Side-chain replacements in a minibinder against a Streptomyces antitoxin domain

The target is the antitoxin Xre/MbcA/ParS toxin-binding domain-containing protein from Streptomyces.

Target sequence: MTTHPHVASINLEHFGFNSSDLPDDNALQQQVKEIICLLQRKLYDQGVRQWMTGPNVRLNGATPRDVLRHDKDVEAVKEAAEAYLQGDYT

Starting binder sequence: MSEKRRFKIGRKISKIYFKLSEIESEEAAYYQKGIHILAFGRPSLDPDDARRRVRRFERKMRRDRKLDARIRRLIKRAIRLLKKLKGQ

Predicted starting complex, target first:
């Protein structure tokens, strides 16, 4: 098991992903849960949901959720989340 | 007033609406900056981070005021130009 117990318990639907967004990709789901866990260091869950579903300048106006579900670009979204934790707050 | 003058006034009005459209696009992207940490952030235990959040809030307020002022000036100018077309 490579996942911290809290990360494994994260419910993706709670954070704006329906069951069809990341359907049969356990590695992608785990990476998305890790991003959520990073953001939870500074945001309550409503803040994480709003970050995931809001247009993001670092993602050229796309939402993090759309980048994850359409482009599966975990690295771009993770970099944006890490900048957030460093005080960028975008 | 002449047809040429009416055409020039109409072009000026069109440029104003285009500028307002550009501001609206920038405003949408700008409103996402900082809103999550200001509205839904966990309390900061780091005084430097707390000061960063205050500075970001202050910058957002100043930028919002500047954008509002620019929008008001553009709308006021468009209204004056429209009055020239209708009432003059």
């Amino acid at each position: 098991m490579t996942t911290h117990p809290h990360v494994a318990s994260i419910n993706l639907e709670h954070f704006g992903f329906n069951s069809s967004d990341l359907p049969d990709d356990n590695a992608l789901q785990q990476q998305v849960k890790e991003i959520i866990c990073l953001l939870q260091r500074k945001l309550y869950d409503q803040g994480v949901r709003q970050w995931m579903t809001g247009p993001n300048v670092r993602l050229n106006g796309a939402t993090p959720r759309d980048v994850l579900r359409h482009d599966k670009d975990v690295e771009a979204v993770k970099e944006a989340a890490e900048a957030y934790l460093q005080g960028d707050y975008t | 007033m002449s047809e040429k003058r009416r055409f020039k006034i109409g072009r000026k009005i069109s440029k104003i609406y285009f500028k307002l459209s550009e501001i609206e696009s920038e405003e949408a992207a700008y409103y996402q900056k900082g809103i999550h940490i200001l509205a839904f952030g966990r309390p900061s235990l780091d005084p430097d981070d707390a000061r960063r959040r205050v500075r970001r809030f202050e910058r957002k307020m100043r930028r919002d005021r500047k954008l509002d002022a620019r929008i008001r000036r553009l709308i006021k100018r468009a209204i004056r130009l429209l009055k020239k077309l209708k009432g003059q």

All structures and binding effects described here are computed, and none is measured.

The first mutant, Q32R/K33R/F40K, alters helix 2 of the starting binder, which has no reliable pose from which to read contacts. When these replacements are introduced, predicted binding declines. The mutant also lacks a dependable pose, so the cause is unknown, and the starting design remains the parent on which replacements are made.

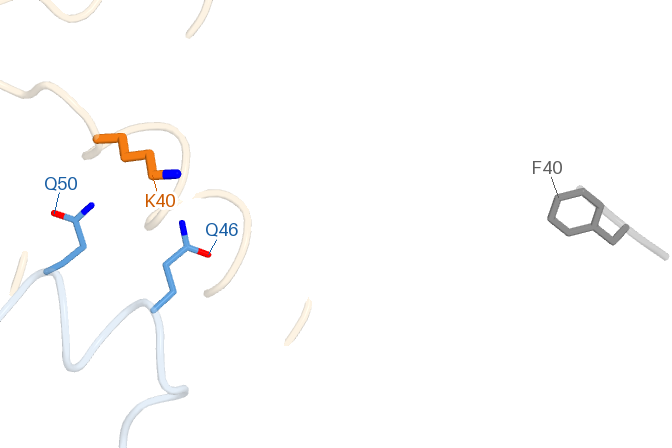
F40K near target Q46 and Q50, with the old binder overlaid on the new pose, the old side chain gray, the new one orange and target residues blue. Only one of the repeated predictions is pictured each time, with dashes for its possible hydrogen bonds; the text goes by what most predictions agree on, which may be fewer bonds.

G34N/F40Y/R42Q changes helix 2 and the following loop, again at positions with no assignable partners. The resulting mutant is predicted to be a looser binder than the parent. Adding these polar groups leaves the pose unresolved.

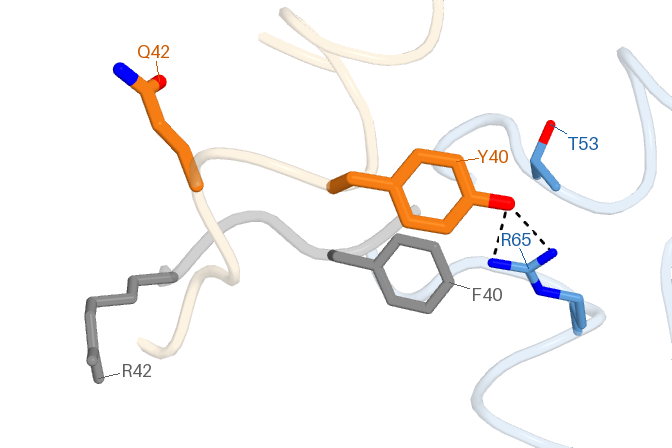
F40Y and R42Q with target T53 and R65, the old binder overlaid on the new pose.

I37E/R53W puts an acid in helix 2 and an aromatic ring in helix 3, where the old contacts are likewise unknown. Next to the parent, this mutant binds worse in the prediction. Its placement is too uncertain to suggest why.

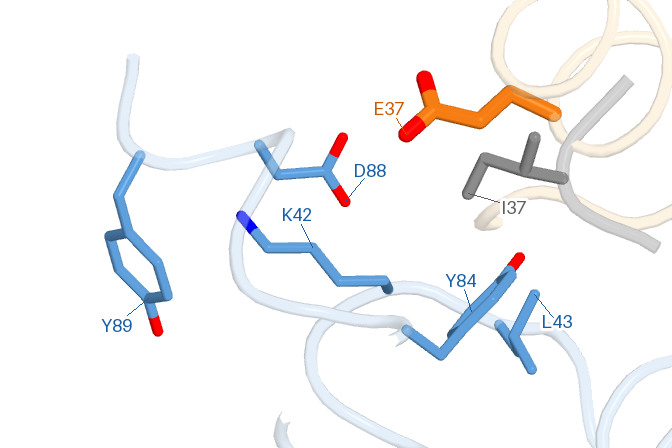
I37E with target K42, L43, Y84, D88 and Y89.

R42V exchanges the loop arginine, still without known partners, for a short branched residue. Once it is made, the computed interaction weakens. No trustworthy pose emerges, and the parent is kept.

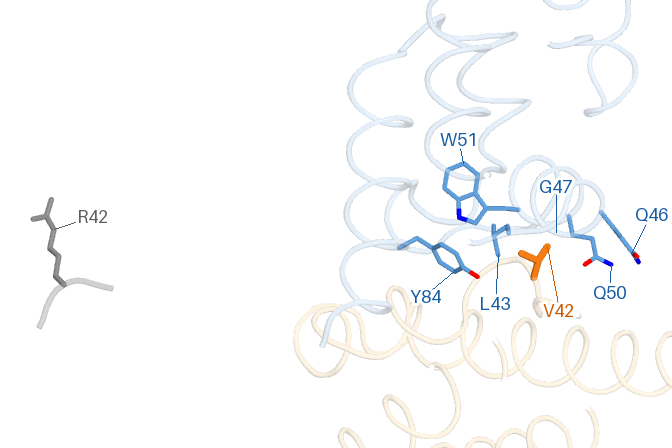
R42V with target L43, Q46, G47, Q50, W51 and Y84, the old binder overlaid on the new pose.

L45P replaces a leucine at the start of helix 3, whose contacts are also undefined. The predicted hold on the target becomes far tighter, and this mutant is the new parent. The binder now has a credible pose, although P45 makes no persistent contact with the target. Proline restricts the backbone and is often well suited to the start of a helix, so it may act by organizing the preceding loop.

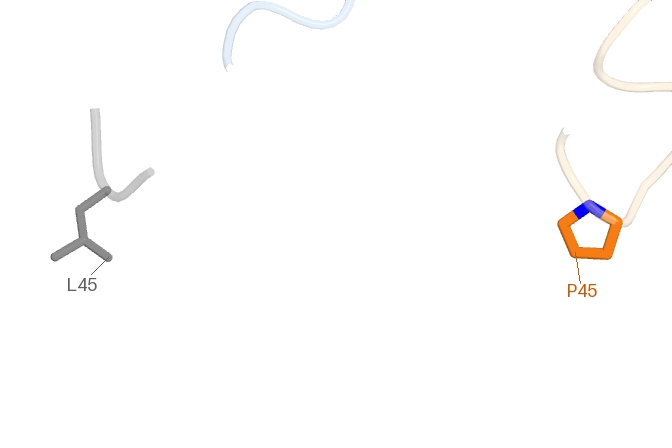
L45P, with the old binder overlaid on the new pose and no target residue close enough to be drawn.

In S21I/K60R, the helix 1 serine being replaced rests against target P55, and the helix 3 lysine grazes target Y89. When the pair is introduced, predicted binding falls sharply. I21 still meets P55, R60 has no lasting contact, and binder R56 gains packing and a backbone hydrogen bond at target T90. However, binder Y17 and F18 lose their packing on target Q50 and G54, respectively. The bulkier isoleucine may displace helix 1, though the two replacements are not tested separately.

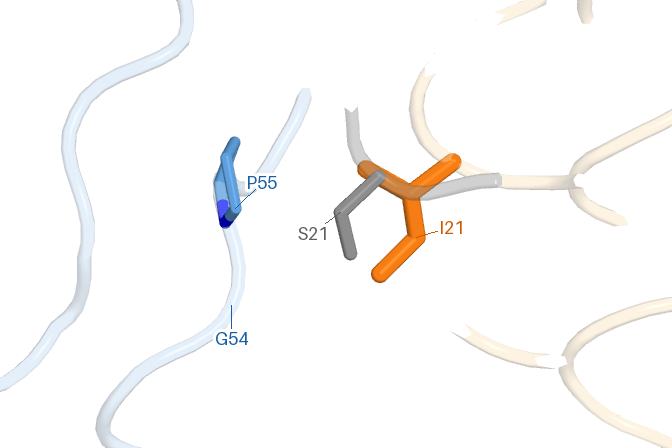
S21I with target G54 and P55.

F18Y/S44G/F57M involves a helix 1 ring lying on target Q50 and G54, a loop serine with no regular partner, and a helix 3 ring against target Y89. This mutant is predicted to be a much tighter binder and becomes the parent. Y18 preserves the packing and adds a hydrogen bond to target T53, while G44 stays out of contact and M57 lies on target T90. Binder I37, L38 and R53 now pack against Y89, and binder Y30 ceases to. The new hydroxyl is an attractive explanation, but the gain belongs to the three replacements together.

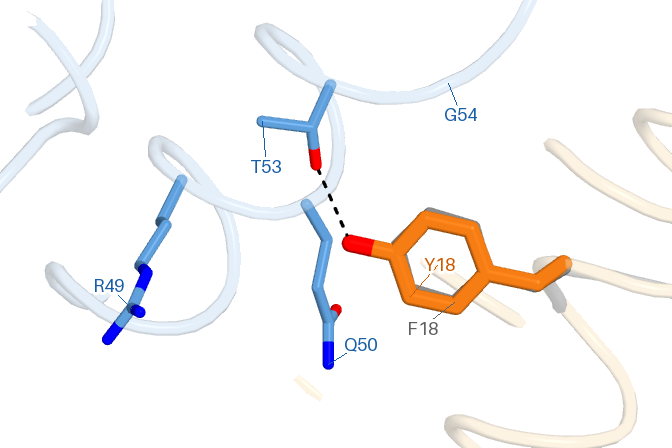
F18Y with target R49, Q50, T53 and G54.

K33Q replaces a helix 2 lysine that hydrogen-bonds to the backbone of target Y84 and packs against Y84 and Y89. Compared with the parent, the mutant is expected to bind far worse. Glutamine retains the packing but loses the hydrogen bond. Y84 lies at the end of a target helix, where free backbone carbonyls welcome a positive group, so the length and charge of lysine probably both matter.

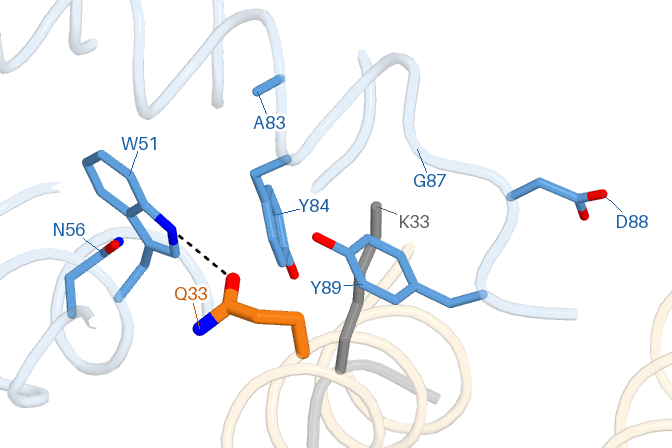
K33Q with target W51, N56, A83, Y84, G87, D88 and Y89.

L38K puts a charge in place of the helix 2 leucine that lies against target Y89. Once it is made, the modelled interaction is severely undermined. The pose is no longer reliable. A nonpolar side chain may be needed here, either to meet the tyrosine ring or to support the binder's own fold.

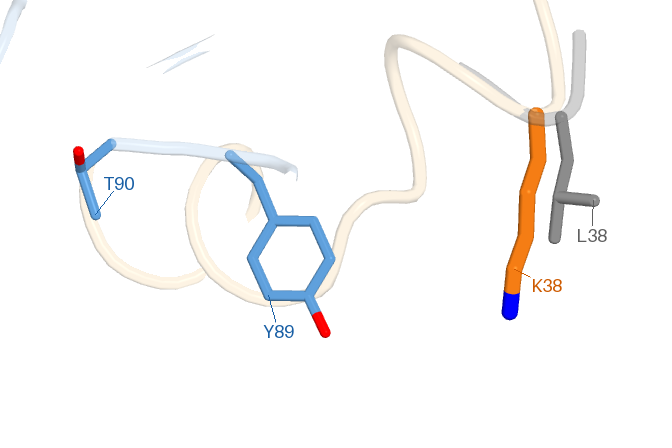
L38K with target Y89 and T90.

S14N/Y17M/R42Q affects two parts of the interface. In helix 1, S14 hydrogen-bonds to target Q50, while Y17 packs on that residue and bonds to its backbone. Loop residue R42 lies along target K42, L43 and Y44, bonding to the backbone of Q40 and pairing backbone to backbone with K42. The predicted hold becomes much looser. With no dependable pose left, the individual effects are unclear, although disturbing the hydrogen bonds to Q50 is a plausible cause.

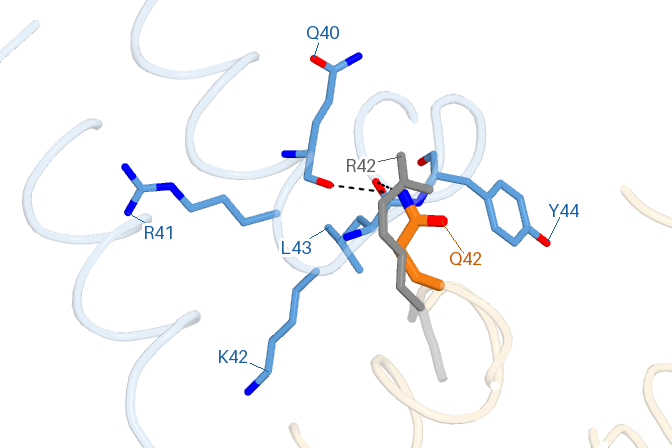
R42Q with target Q40, R41, K42, L43 and Y44.

E24G/P47A replaces a loop glutamate that packs against target G61 and a helix 3 proline with no sustained target contact. When both are introduced, predicted binding improves, and the mutant becomes the parent. G24 only brushes target V57 and A47 remains out of contact, but binder S21 gains a hydrogen bond to the backbone of target P55. A smaller, more flexible loop residue may let the end of helix 1 settle closer, though a contribution from P47A cannot be excluded.

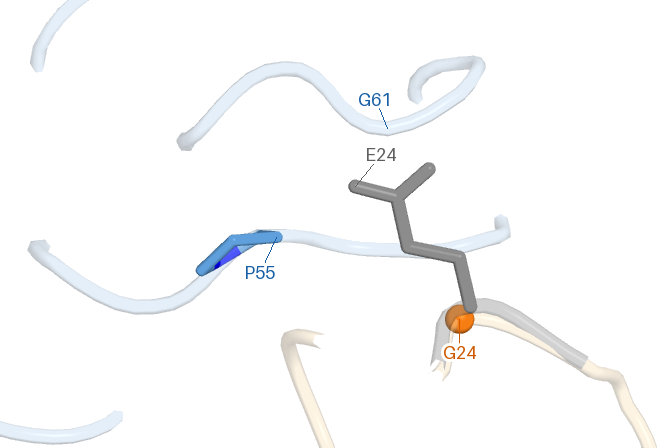
E24G with target P55 and G61.

Y18Q/K33G/D46R touches all three helices. Y18 packs on target Q50, T53 and G54 and bonds to T53, K33 packs on target Y84 and bonds to its backbone, and D46 forms a salt bridge with target K42. The result is predicted to be a far looser binder than the parent. Q18 only skims target P55, G33 scarcely reaches Y84 and Y89, and R46 has no steady partner, as might be expected of a positive charge facing lysine. Binder H36 and R53 also lose hydrogen bonds, to target Q50 and the Y89 backbone. New packing of binder A29 on target V57 apparently cannot offset these combined losses.

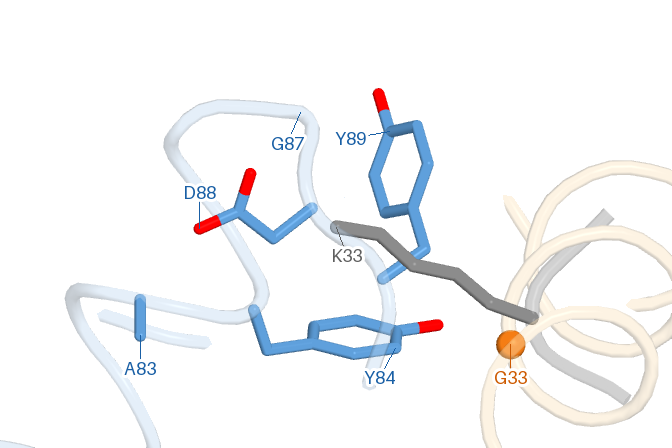
K33G with target A83, Y84, G87, D88 and Y89.

Y18I/Y30M replaces the tyrosine on target Q50, T53 and G54 along with a helix 2 tyrosine that lightly touches target Y89 and T90. Next to the parent, this mutant is computed to bind much worse. I18 makes no stable contact, M30 just reaches T90, and binder H36 again loses its bond to Q50. Position 18 gives up more of the interface and is the likelier cause, suggesting that hydrophobicity alone cannot stand in for the ring.

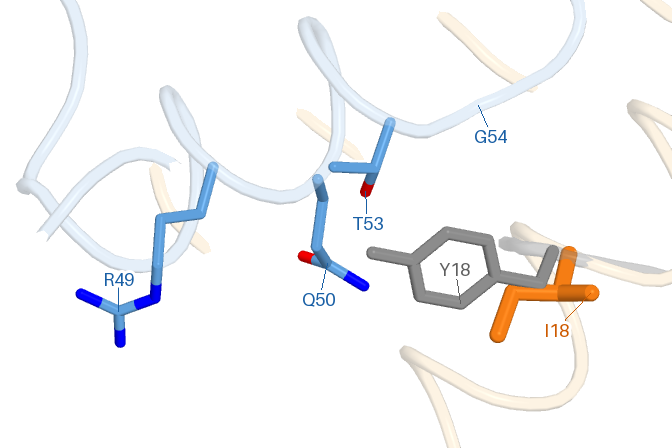
Y18I with target R49, Q50, T53 and G54.

F40W/R42K makes two conservative replacements. F40, in helix 2, packs on target Q46 and Q50 and pairs its backbone with that of target Y44, while R42 runs along target Q40 and K42 to Y44. Once both are made, the predicted interaction weakens. Yet K42 of the binder keeps the arginine's contacts, and W40 keeps those of phenylalanine while adding a hydrogen bond to Q46 and packing on target G47. Binder Y17 also gains a bond to the backbone of target W51. The contacts do not explain the decline.

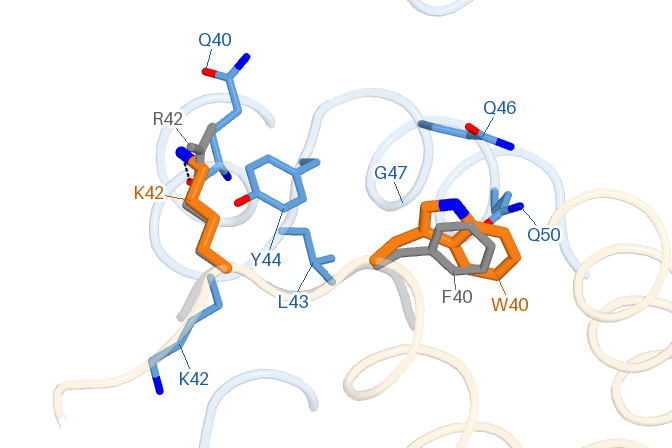
R42K and F40W with target Q40, K42, L43, Y44, Q46, G47 and Q50.

Y18S alone shortens the residue that covers target Q50, T53 and G54 and bonds to T53, while retaining a hydroxyl. The predicted hold is far looser. S18 has no consistent contact, and binder S21 loses its bond to the backbone of target P55. Together with the glutamine and isoleucine mutants, this suggests that the site needs a broad ring, which can lie over the glycine and carry a hydroxyl as far as T53.

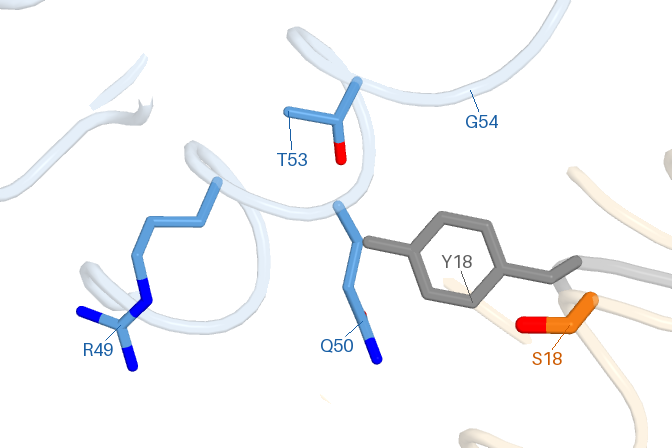
Y18S with target R49, Q50, T53 and G54.

K33Y places a ring where lysine packs on target Y84 and bonds to its backbone. When it is introduced, predicted binding drops steeply. The complex no longer has a reliable pose. Tyrosine can donate a hydrogen bond, but, like glutamine, it lacks the positive tip that seems to suit this helix end, and its rigid bulk may also fit poorly.

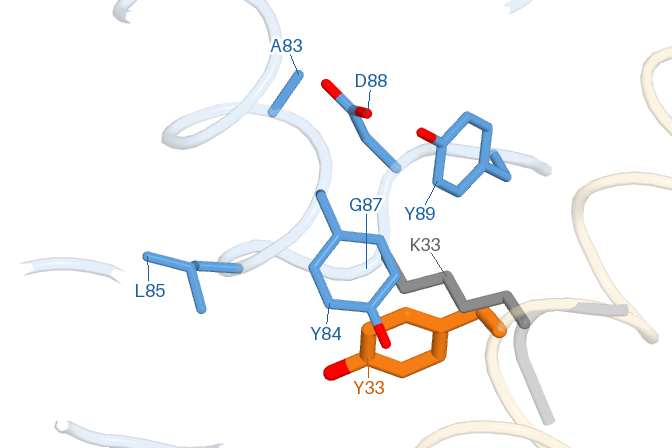
K33Y with target A83, Y84, L85, G87, D88 and Y89.

I37Q/R53M replaces a helix 2 isoleucine in slight contact with target L43 and a helix 3 arginine bonded to the backbone of target Y89. The mutant is predicted to be a much looser binder than the parent. Q37 packs on target Y84 and bonds to its backbone, while M53 packs on Y89 without a hydrogen bond. Binder K33 gains a bond to the backbone of target Q86, and binder H36 loses its packing on Y84. The new polar contacts may come at the cost of better ones, but neither replacement is isolated.

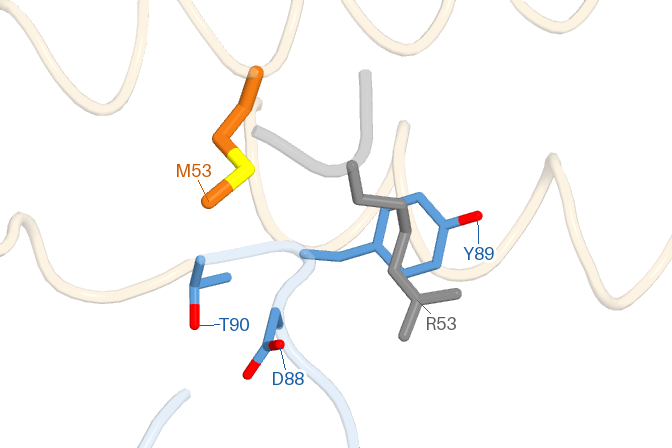
R53M with target D88, Y89 and T90, the old binder overlaid on the new pose.

R42I removes the charge from the loop residue that bonds to the backbones of target Q40 and K42 and packs along target K42, L43 and Y44. This mutant and the parent are predicted to bind about equally well, and the parent is kept. I42 loses the bond to Q40 but retains the backbone pairing and the packing. In this parent, those features appear to matter more than the arginine's charged end.

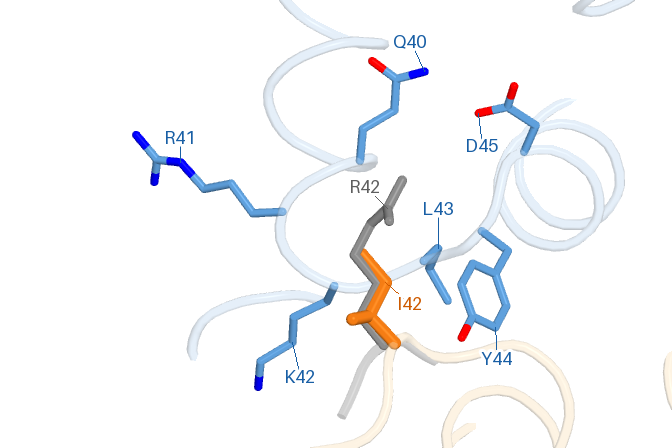
R42I with target Q40, R41, K42, L43, Y44 and D45.

K33N/H36T shortens two helix 2 residues. K33 packs on target Y84 and bonds to its backbone. H36 sits among target L43, G47 and Y84, hydrogen-bonding to Q50, Y84 and the backbone of G47. Once both replacements are made, the computed interaction is greatly weakened. N33 only packs on Y84, and T36 keeps just the G47 packing and the Q50 bond. Binder S21 and R53 also lose their bonds to the target backbone. The shorter side chains probably cannot span this site, although their separate costs are unknown.

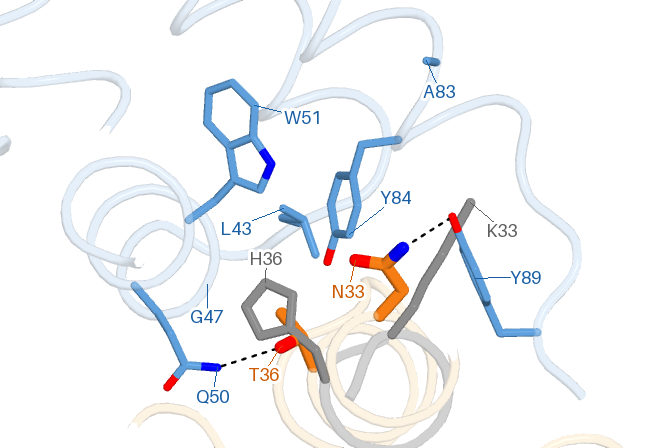
H36T and K33N with target L43, G47, Q50, W51, A83, Y84 and Y89.

The best design overall carries F18Y/E24G/S44G/L45P/P47A/F57M. It has a confidently modelled interface and is predicted to bind far better than the starting design.

Final binder sequence: MSEKRRFKIGRKISKIYYKLSEIGSEEAAYYQKGIHILAFGRPGPDADDARRRVRRMERKMRRDRKLDARIRRLIKRAIRLLKKLKGQ

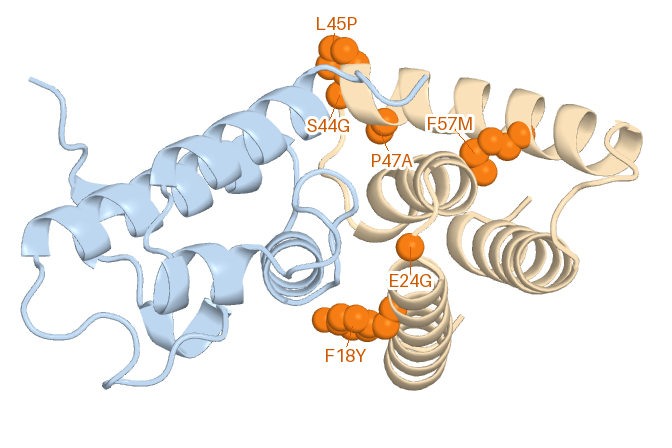
The whole final complex, with the target pale blue, the binder pale orange and the side chains that differ from the start shown as orange spheres.

The predictions favor a binder that surrounds target Q50 with hydrogen bonds from S14 and H36 and packing from Y17, Y18 and F40. Binder position 18 calls for an aromatic ring, with tyrosine also reaching target T53, and position 21 appears to suit a small hydroxyl residue beside target P55. At target Y84, the preferred arrangement is lysine at binder position 33 and histidine at 36, although the histidine is never replaced alone. Binder R53 bonds to the backbone of target Y89, and an acid at binder position 46 complements target K42.

Binder positions 40 and 42 pair with the backbone of the target's K42 to Y44 stretch, and either arginine or isoleucine serves at 42. Proline at 45 is strongly favored despite making no steady contact. The predictions argue against small or nonaromatic residues at 18, loss of the lysine at 33, and lysine at 38. They also caution against enlarging a side chain merely to add contacts, since F40W/R42K gains contacts yet is predicted to bind less well.